The binder covered a largely helical surface of a DUF2218 domain-containing protein from Alphaproteobacteria. Lysines, arginines and histidines lay among phenylalanines there, with a few loop and strand residues completing the site.

Target sequence: MNDQTSSPAAARSTAEVPTASASKYLQQLCKHFQHKVPATFNAYAGRISFPAGDCDLSADDGVLKMTVTAKVASDLAQLQDIVDRHLVRFAFREELKVVWQKA

The binder was a nanobody, numbered here sequentially along its chain, that met the target through its three CDR loops and part of its framework.

Starting sequence: QWQLVESGGGLVQAGGSLRLSCTASGFPVSAYPMGWYRQTAGNEREWVAFIYADGYTDYADSVKGRFTISRDNAKNTVYLQMNSLKPEDTAVYYCATEYISGAGLDDYWGQGTPVTVSS

Modelled complex:
Amino acid sequence: MNDQTSSPAAARSTAEVPTASASKYLQQLCKHFQHKVPATFNAYAGRISFPAGDCDLSADDGVLKMTVTAKVASDLAQLQDIVDRHLVRFAFREELKVVWQKA
Amino acid sequence: QWQLVESGGGLVQAGGSLRLSCTASGFPVSAYPMGWYRQTAGNEREWVAFIYADGYTDYADSVKGRFTISRDNAKNTVYLQMNSLKPEDTAVYYCATEYISGAGLDDYWGQGTPVTVSS
Repeated sequence: MNDQTSSPAAARSTAEVPTASASKYLQQLCKHFQHKVPATFNAYAGRISFPAGDCDLSADDGVLKMTVTAKVASDLAQLQDIVDRHLVRFAFREELKVVWQKA
Repeated sequence: QWQLVESGGGLVQAGGSLRLSCTASGFPVSAYPMGWYRQTAGNEREWVAFIYADGYTDYADSVKGRFTISRDNAKNTVYLQMNSLKPEDTAVYYCATEYISGAGLDDYWGQGTPVTVSS
């Protein structure tokens, strides 16, 4: 297997979510989590540093790109879920669908 | 040991007002982000408002200008003042907080308080 994961390996996943409000949701997510964990952001890019790993965000040309990098592969689903449920709750009226793929 | 109890829901005519309360036990409301959400049958919970530990508040576009979140640290209670109510505001309203536990993030919810806005 020629993938980038290692044992007890970090794991990484990306979701690209089309939305005209990409920058709005990026900033809302980062601002929300900044009250709990380290986070830095501007209108186009952000990083949220959870204990289990990082979420990197970018907003460009109507797409919100989110990449979670878990320190341990078994935590990847949990990080995806944290980010998913907050985006869905903030973007309730858009009925966004989030599809994660391995990076 | 953490608990959240909502109260203040009821039936109100469109254009009217209600104040919801959320009393916390087991933790101080001043130390955690506190939020209000609402839910109708068959739908996800919709975020309504947050108040953060530093006092910063934020609101969903659908309620901005009509709803105000606040807190009373001495009573360990968070409030949602809802003015200019519309039938579209009809929902069960939940108080919630979030806590990072090891690698995860736990949501703590109250049991909800129903609000019905009649036309």

All structures and outcomes here were computed, by predicting each complex and assessing its interface, and none was measured. Each design was made from the best one so far, called the baseline, and compared with it.

## Design 1: L105→G

With L105→G in CDR3, the nanobody was predicted to bind about as well as before. Glycine gave up leucine's packing against target I82 but kept the backbone hydrogen bond to R85. Binder I100 picked up contacts with target F33 and I82, which may have compensated. The starting design remained the baseline.

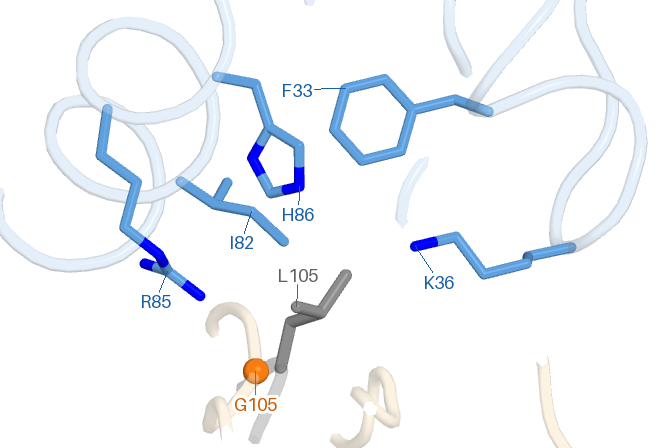
L105→G near target I82 and R85, with the old side chain gray, the new one orange and target residues blue. These views use one predicted model apiece and draw its polar contacts as dashes; some don't hold up in repeat predictions, and the text doesn't count them.

## Design 2: Y52→I

The CDR2 substitution Y52→I was predicted to bind far worse and was dropped. Tyrosine had hydrogen-bonded to target H32 and rested against H32 and H35. Isoleucine offers neither an aromatic ring nor a hydroxyl, a plausible cause, although the variant could not be placed reliably on the target.

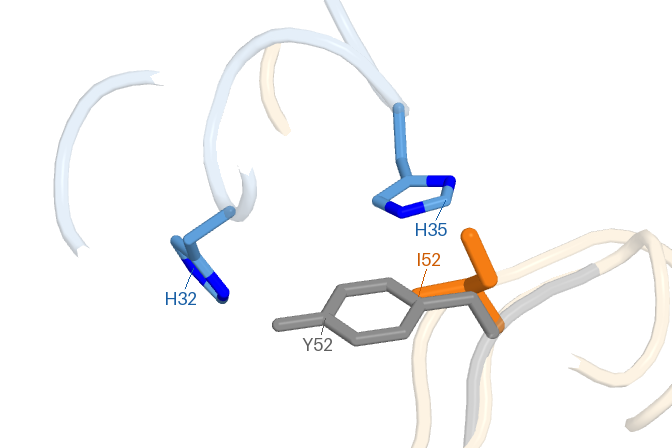
Y52→I overlaid on the baseline pose, beside target H32 and H35.

## Design 3: Y52→Q + E98→D + A103→Q

Predicted binding was far worse for Y52→Q + E98→D + A103→Q, and the baseline stood. Besides replacing Y52, this design shortened CDR3's E98, which had hydrogen-bonded to target H32 and H86 and formed a salt bridge with K36. Binder A103 had only grazed the target. No dependable complex emerged, and the loss could not be divided among the substitutions.

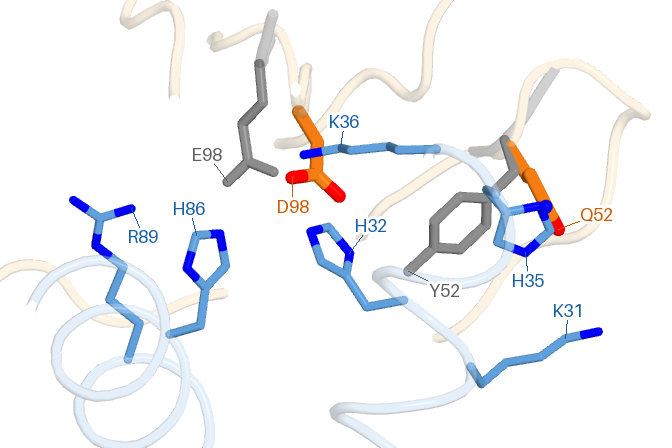
E98→D and Y52→Q overlaid on the baseline pose, near target H32, H35, K36 and H86.

## Design 4: G104→R

G104→R in CDR3 was predicted to bind better and became the baseline. Glycine's backbone hydrogen bond to target Q78 disappeared, and arginine only brushed Q78 and I82. Its neighbors gained packing, however: binder A103 against target D75, and binder L105 against target H86. The benefit may therefore have come from how the loop sat, since replacing glycine restricts the backbone.

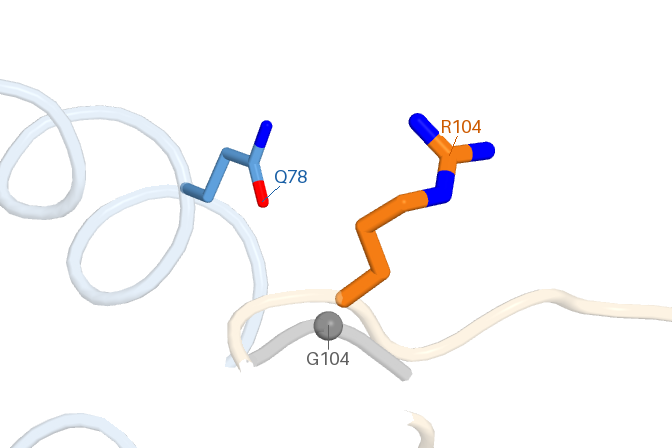
G104→R beside target Q78.

## Design 5: D54→Y

D54→Y in CDR2 made predicted binding worse, so aspartate stayed. Tyrosine packed against target H35, which aspartate had scarcely reached, and that added contact did not explain the result. Losing a negative charge near a basic surface was one possible cost.

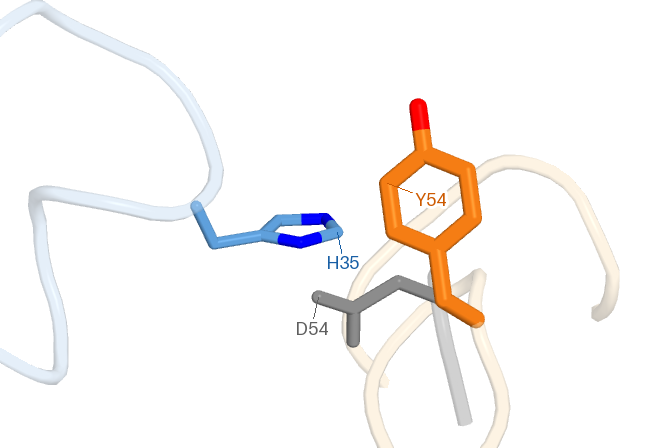
D54→Y beside target H35.

## Design 6: G102→L

The design carrying G102→L in CDR3 was predicted to bind worse and was set aside. Both residues made only glancing contact with target P51 and A52, leaving no clear cause at the interface. The loop may have needed glycine's flexibility at this point.

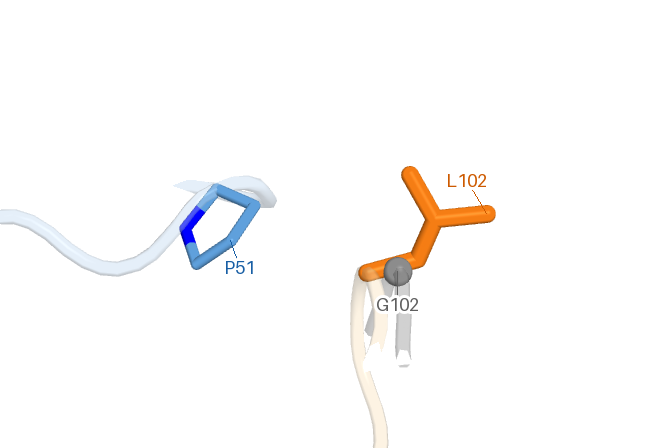
G102→L beside target P51.

## Design 7: D107→W

D107→W in CDR3 was predicted to bind far worse. Aspartate had formed salt bridges with target R85 and R89, whereas tryptophan only lay against R89. An aromatic ring can stack on arginine, but here it apparently could not replace two charge pairs. Binder Y56 also lost a hydrogen bond to target K31. The baseline kept D107.

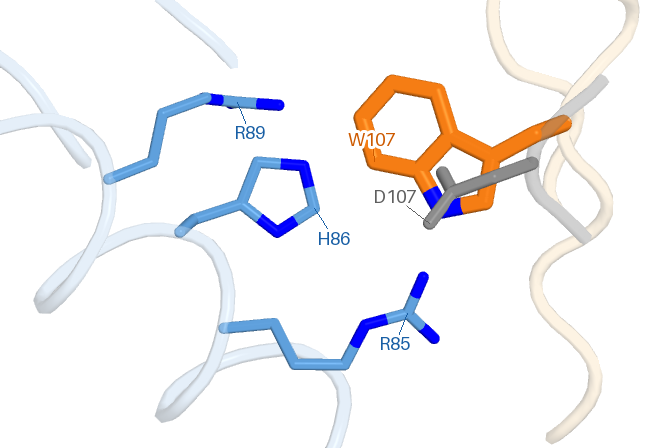
D107→W among target R85, H86 and R89.

## Design 8: E98→A + D106→I + D107→N

Together, E98→A + D106→I + D107→N gave far worse predicted binding and were discarded. CDR3 lost three acids: E98 had hydrogen-bonded to target H32 and H86, D107 had paired with target R85 and R89, and D106 had been at the fringe of R85. Removing so much negative charge was a likely cause, but with no trustworthy pose and three simultaneous changes, none could be singled out.

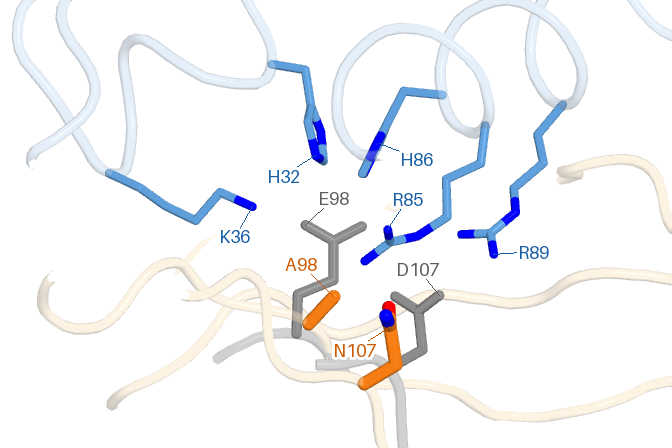
D107→N and E98→A overlaid on the baseline pose, near target H32, K36, R85, H86 and R89.

## Design 9: P33→D

With P33→D in CDR1, the nanobody was predicted to bind far better. Proline had simply rested against target K36, while aspartate formed a salt bridge with it, and binder E98 gained packing on the same lysine. The new charge pair seemingly outweighed the loss of binder Y56's contacts with target K31. The baseline now carried D33 and R104.

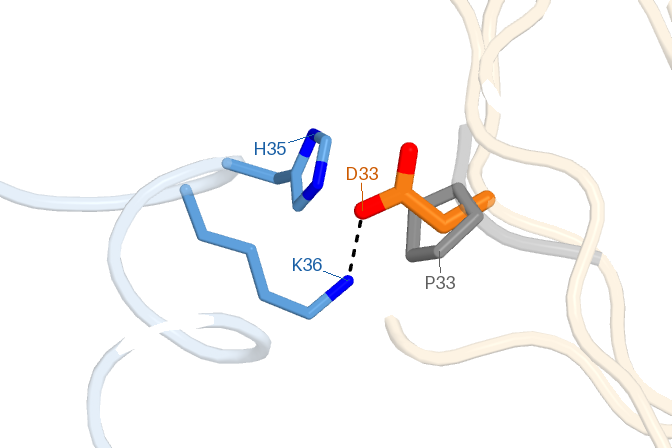
P33→D beside target H35 and K36.

## Design 10: D58→E

D58→E in CDR2 left predicted binding far worse and was not kept. Aspartate had no consistent target contact in this baseline, and glutamate just reached target K31. Elsewhere, binder L105 lost packing on target F33, while binder I100 gained it on target F50. These small shifts did not account for so large an effect.

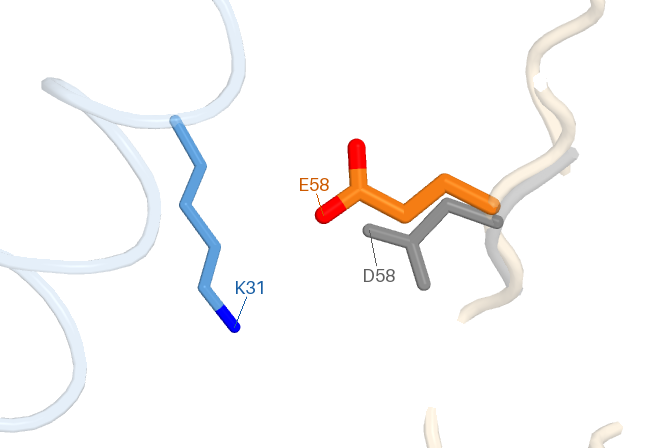
D58→E beside target K31.

## Design 11: A103→L + L105→V + D107→E

The CDR3 combination A103→L + L105→V + D107→E was predicted to bind better, and all three entered the baseline. Leucine at 103 covered target P51 as well as A52. Valine at 105 traded target F33 for target F50 and lost a backbone hydrogen bond to Q78, while holding on to I82 and R85. Glutamate at 107 preserved both arginine salt bridges. A closer nonpolar fit may have helped, but no single substitution could be credited.

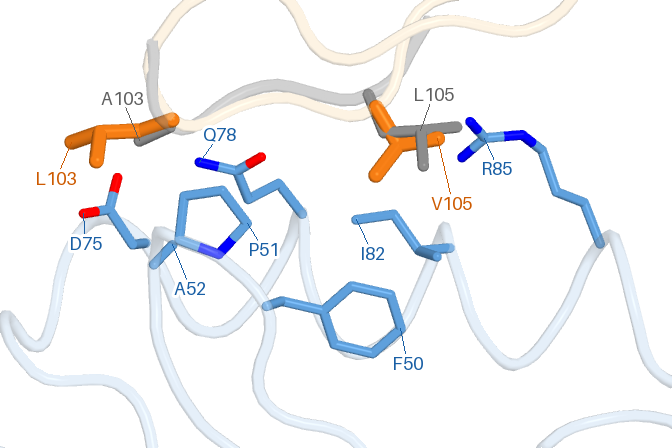
L105→V and A103→L near target F50, P51, A52 and I82.

## Design 12: Y52→R

Y52→R was predicted to bind far worse, so tyrosine was retained. Arginine hydrogen-bonded to target Q34 and the backbone of K31 and still lay against H35, but it no longer engaged H32. Binder F50 also came away from target H32 and F90. The new hydrogen bonds were apparently a poor exchange for this aromatic cluster.

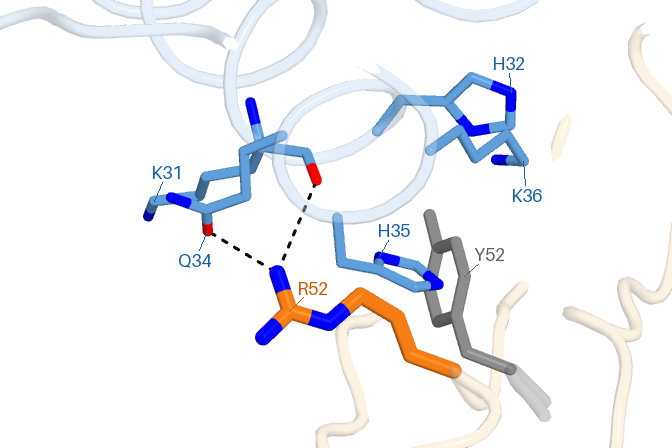
Y52→R among target K31, H32, Q34 and H35.

## Design 13: Y52→L + Y99→E + I100→E

For Y52→L + Y99→E + I100→E, the prediction was far worse binding, and the baseline was unchanged. The design removed the tyrosine at target H32 and H35, along with the CDR3 isoleucine that lay against target K36 and V37. Binder Y99 had hardly met K36. No reliable pose was available to separate the effects, but extra negative charge did not rescue the combination.

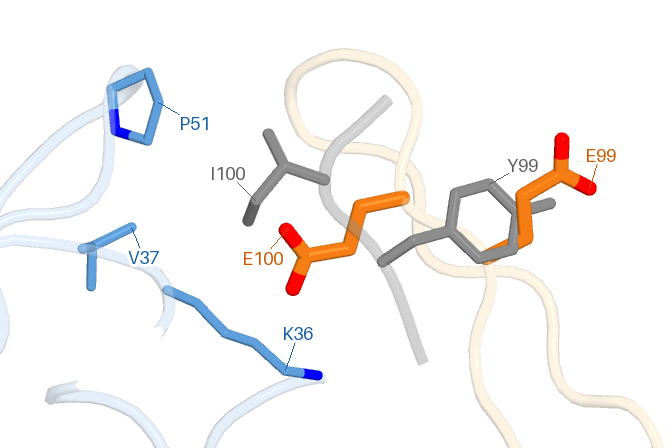
I100→E and Y99→E overlaid on the baseline pose, near target K36, V37 and P51.

## Design 14: V105→L

Restoring leucine with V105→L left predicted binding essentially unchanged, and the baseline kept valine. Leucine packed against target F33 and I82 in place of F50 and I82, and the backbone hydrogen bond to R85 was lost. This tolerance suggested that the gain in design 11 owed more to position 103, position 107 or both.

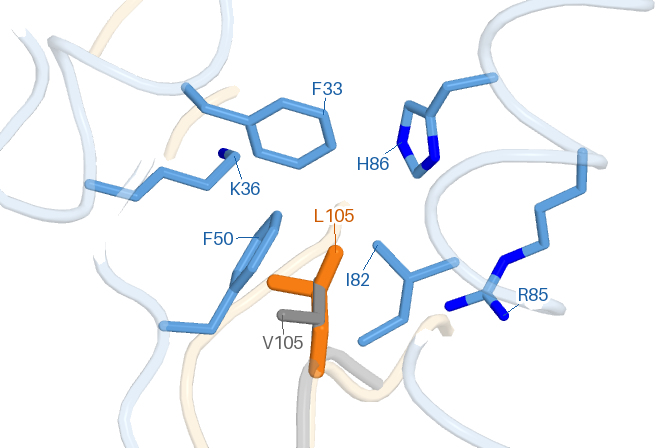
V105→L among target F33, F50, I82 and R85.

## Design 15: D33→E

D33→E was predicted to bind far worse and was rejected. Glutamate kept both the packing and the salt bridge with target K36, so the local contacts did not explain the drop. CDR3, however, lost packing against target V37, F50 and R85. Accommodating the longer side chain may have shifted the binder.

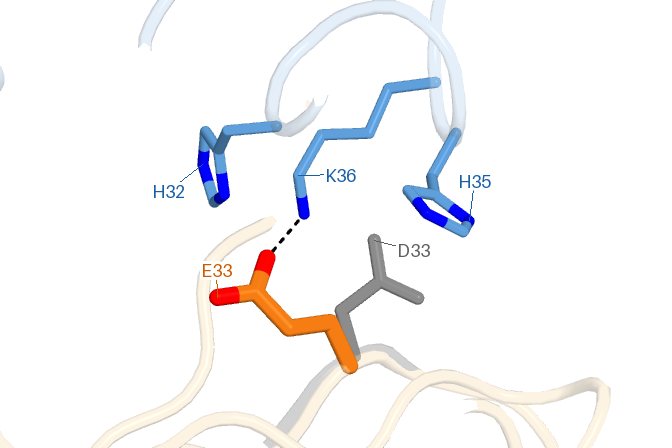
D33→E near target H32, H35 and K36.

## Design 16: D33→V

Predicted binding became far worse with D33→V, and aspartate stayed. Valine could not form the salt bridge and only skimmed target H32 and K36, while CDR3 lost packing against target P51 and F50. Taken with the proline and glutamate results, this suggested that the position needed both negative charge and a short reach.

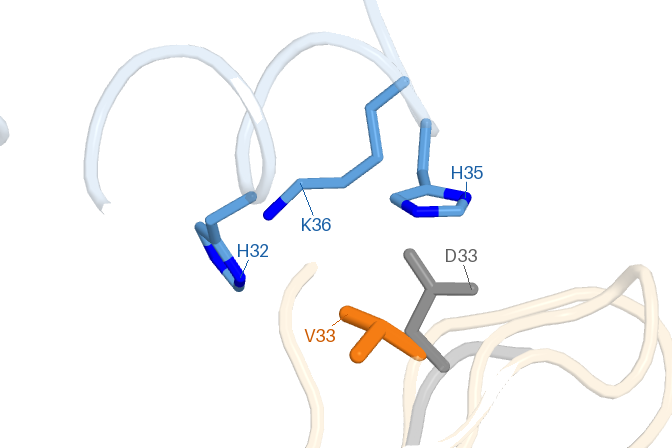
D33→V near target H32, H35 and K36.

## Design 17: F50→Y + Y52→D + Y56→H

The CDR2 set F50→Y + Y52→D + Y56→H was predicted to bind far worse and was not carried forward. In the baseline, these three rings had together covered target H32, H35 and F90. The variant yielded no credible pose. Losing Y52 could have been enough, judging from designs 2 and 12, so the effects of the other two substitutions remained unknown.

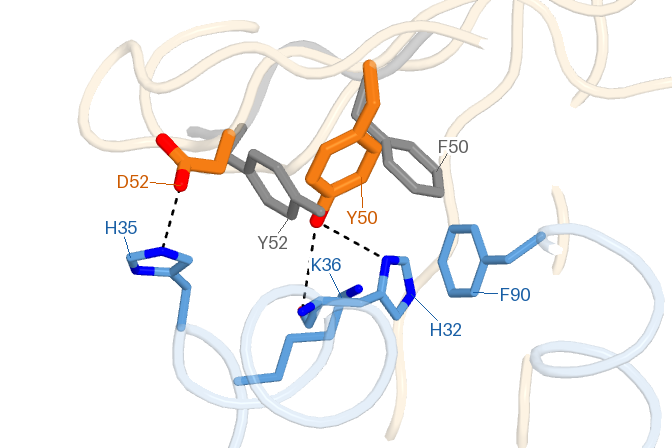
Binder F50→Y and Y52→D overlaid on the baseline pose, near target H32, H35 and F90.

## The best design and what the target favored

Design 11 was the best overall. It carried P33→D + A103→L + G104→R + L105→V + D107→E, had a confidently modelled interface, and was predicted to bind far better than the start.

Final sequence: QWQLVESGGGLVQAGGSLRLSCTASGFPVSAYDMGWYRQTAGNEREWVAFIYADGYTDYADSVKGRFTISRDNAKNTVYLQMNSLKPEDTAVYYCATEYISGLRVDEYWGQGTPVTVSS

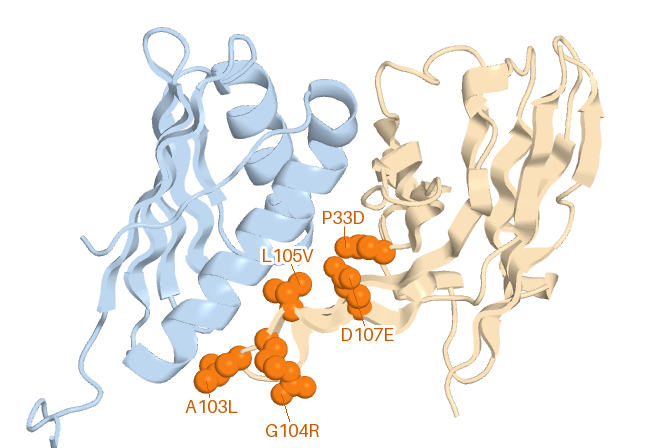
The final complex, with the target pale blue, the binder pale orange and side chains that differ from the start as orange spheres.

The predictions favored well-placed acids facing the target's basic residues: aspartate at binder position 33 for target K36, and aspartate or glutamate at 107 for target R85 and R89. Binder E98 linked target H32, K36 and H86, though it was never changed alone. They also favored tyrosine at 52 against target H32 and H35, supported by binder F50 on target H32 and F90.

In CDR3, the preferred design combined G102 and R104 with nonpolar side chains at 100, 103 and 105, the last of which tolerated different sizes. Framework contacts, including binder W47 on target R89 and F90 and binder E46 paired with target R93, were present at both the start and the end but went untested.

The changes to avoid, on these predictions, were replacing Y52, exchanging the acids at 33, 54 or 107 for hydrophobic side chains, putting leucine at 102, and lengthening D33 or D58 to glutamate. Matching the target's charge appeared to help only when the side chain also fitted its place.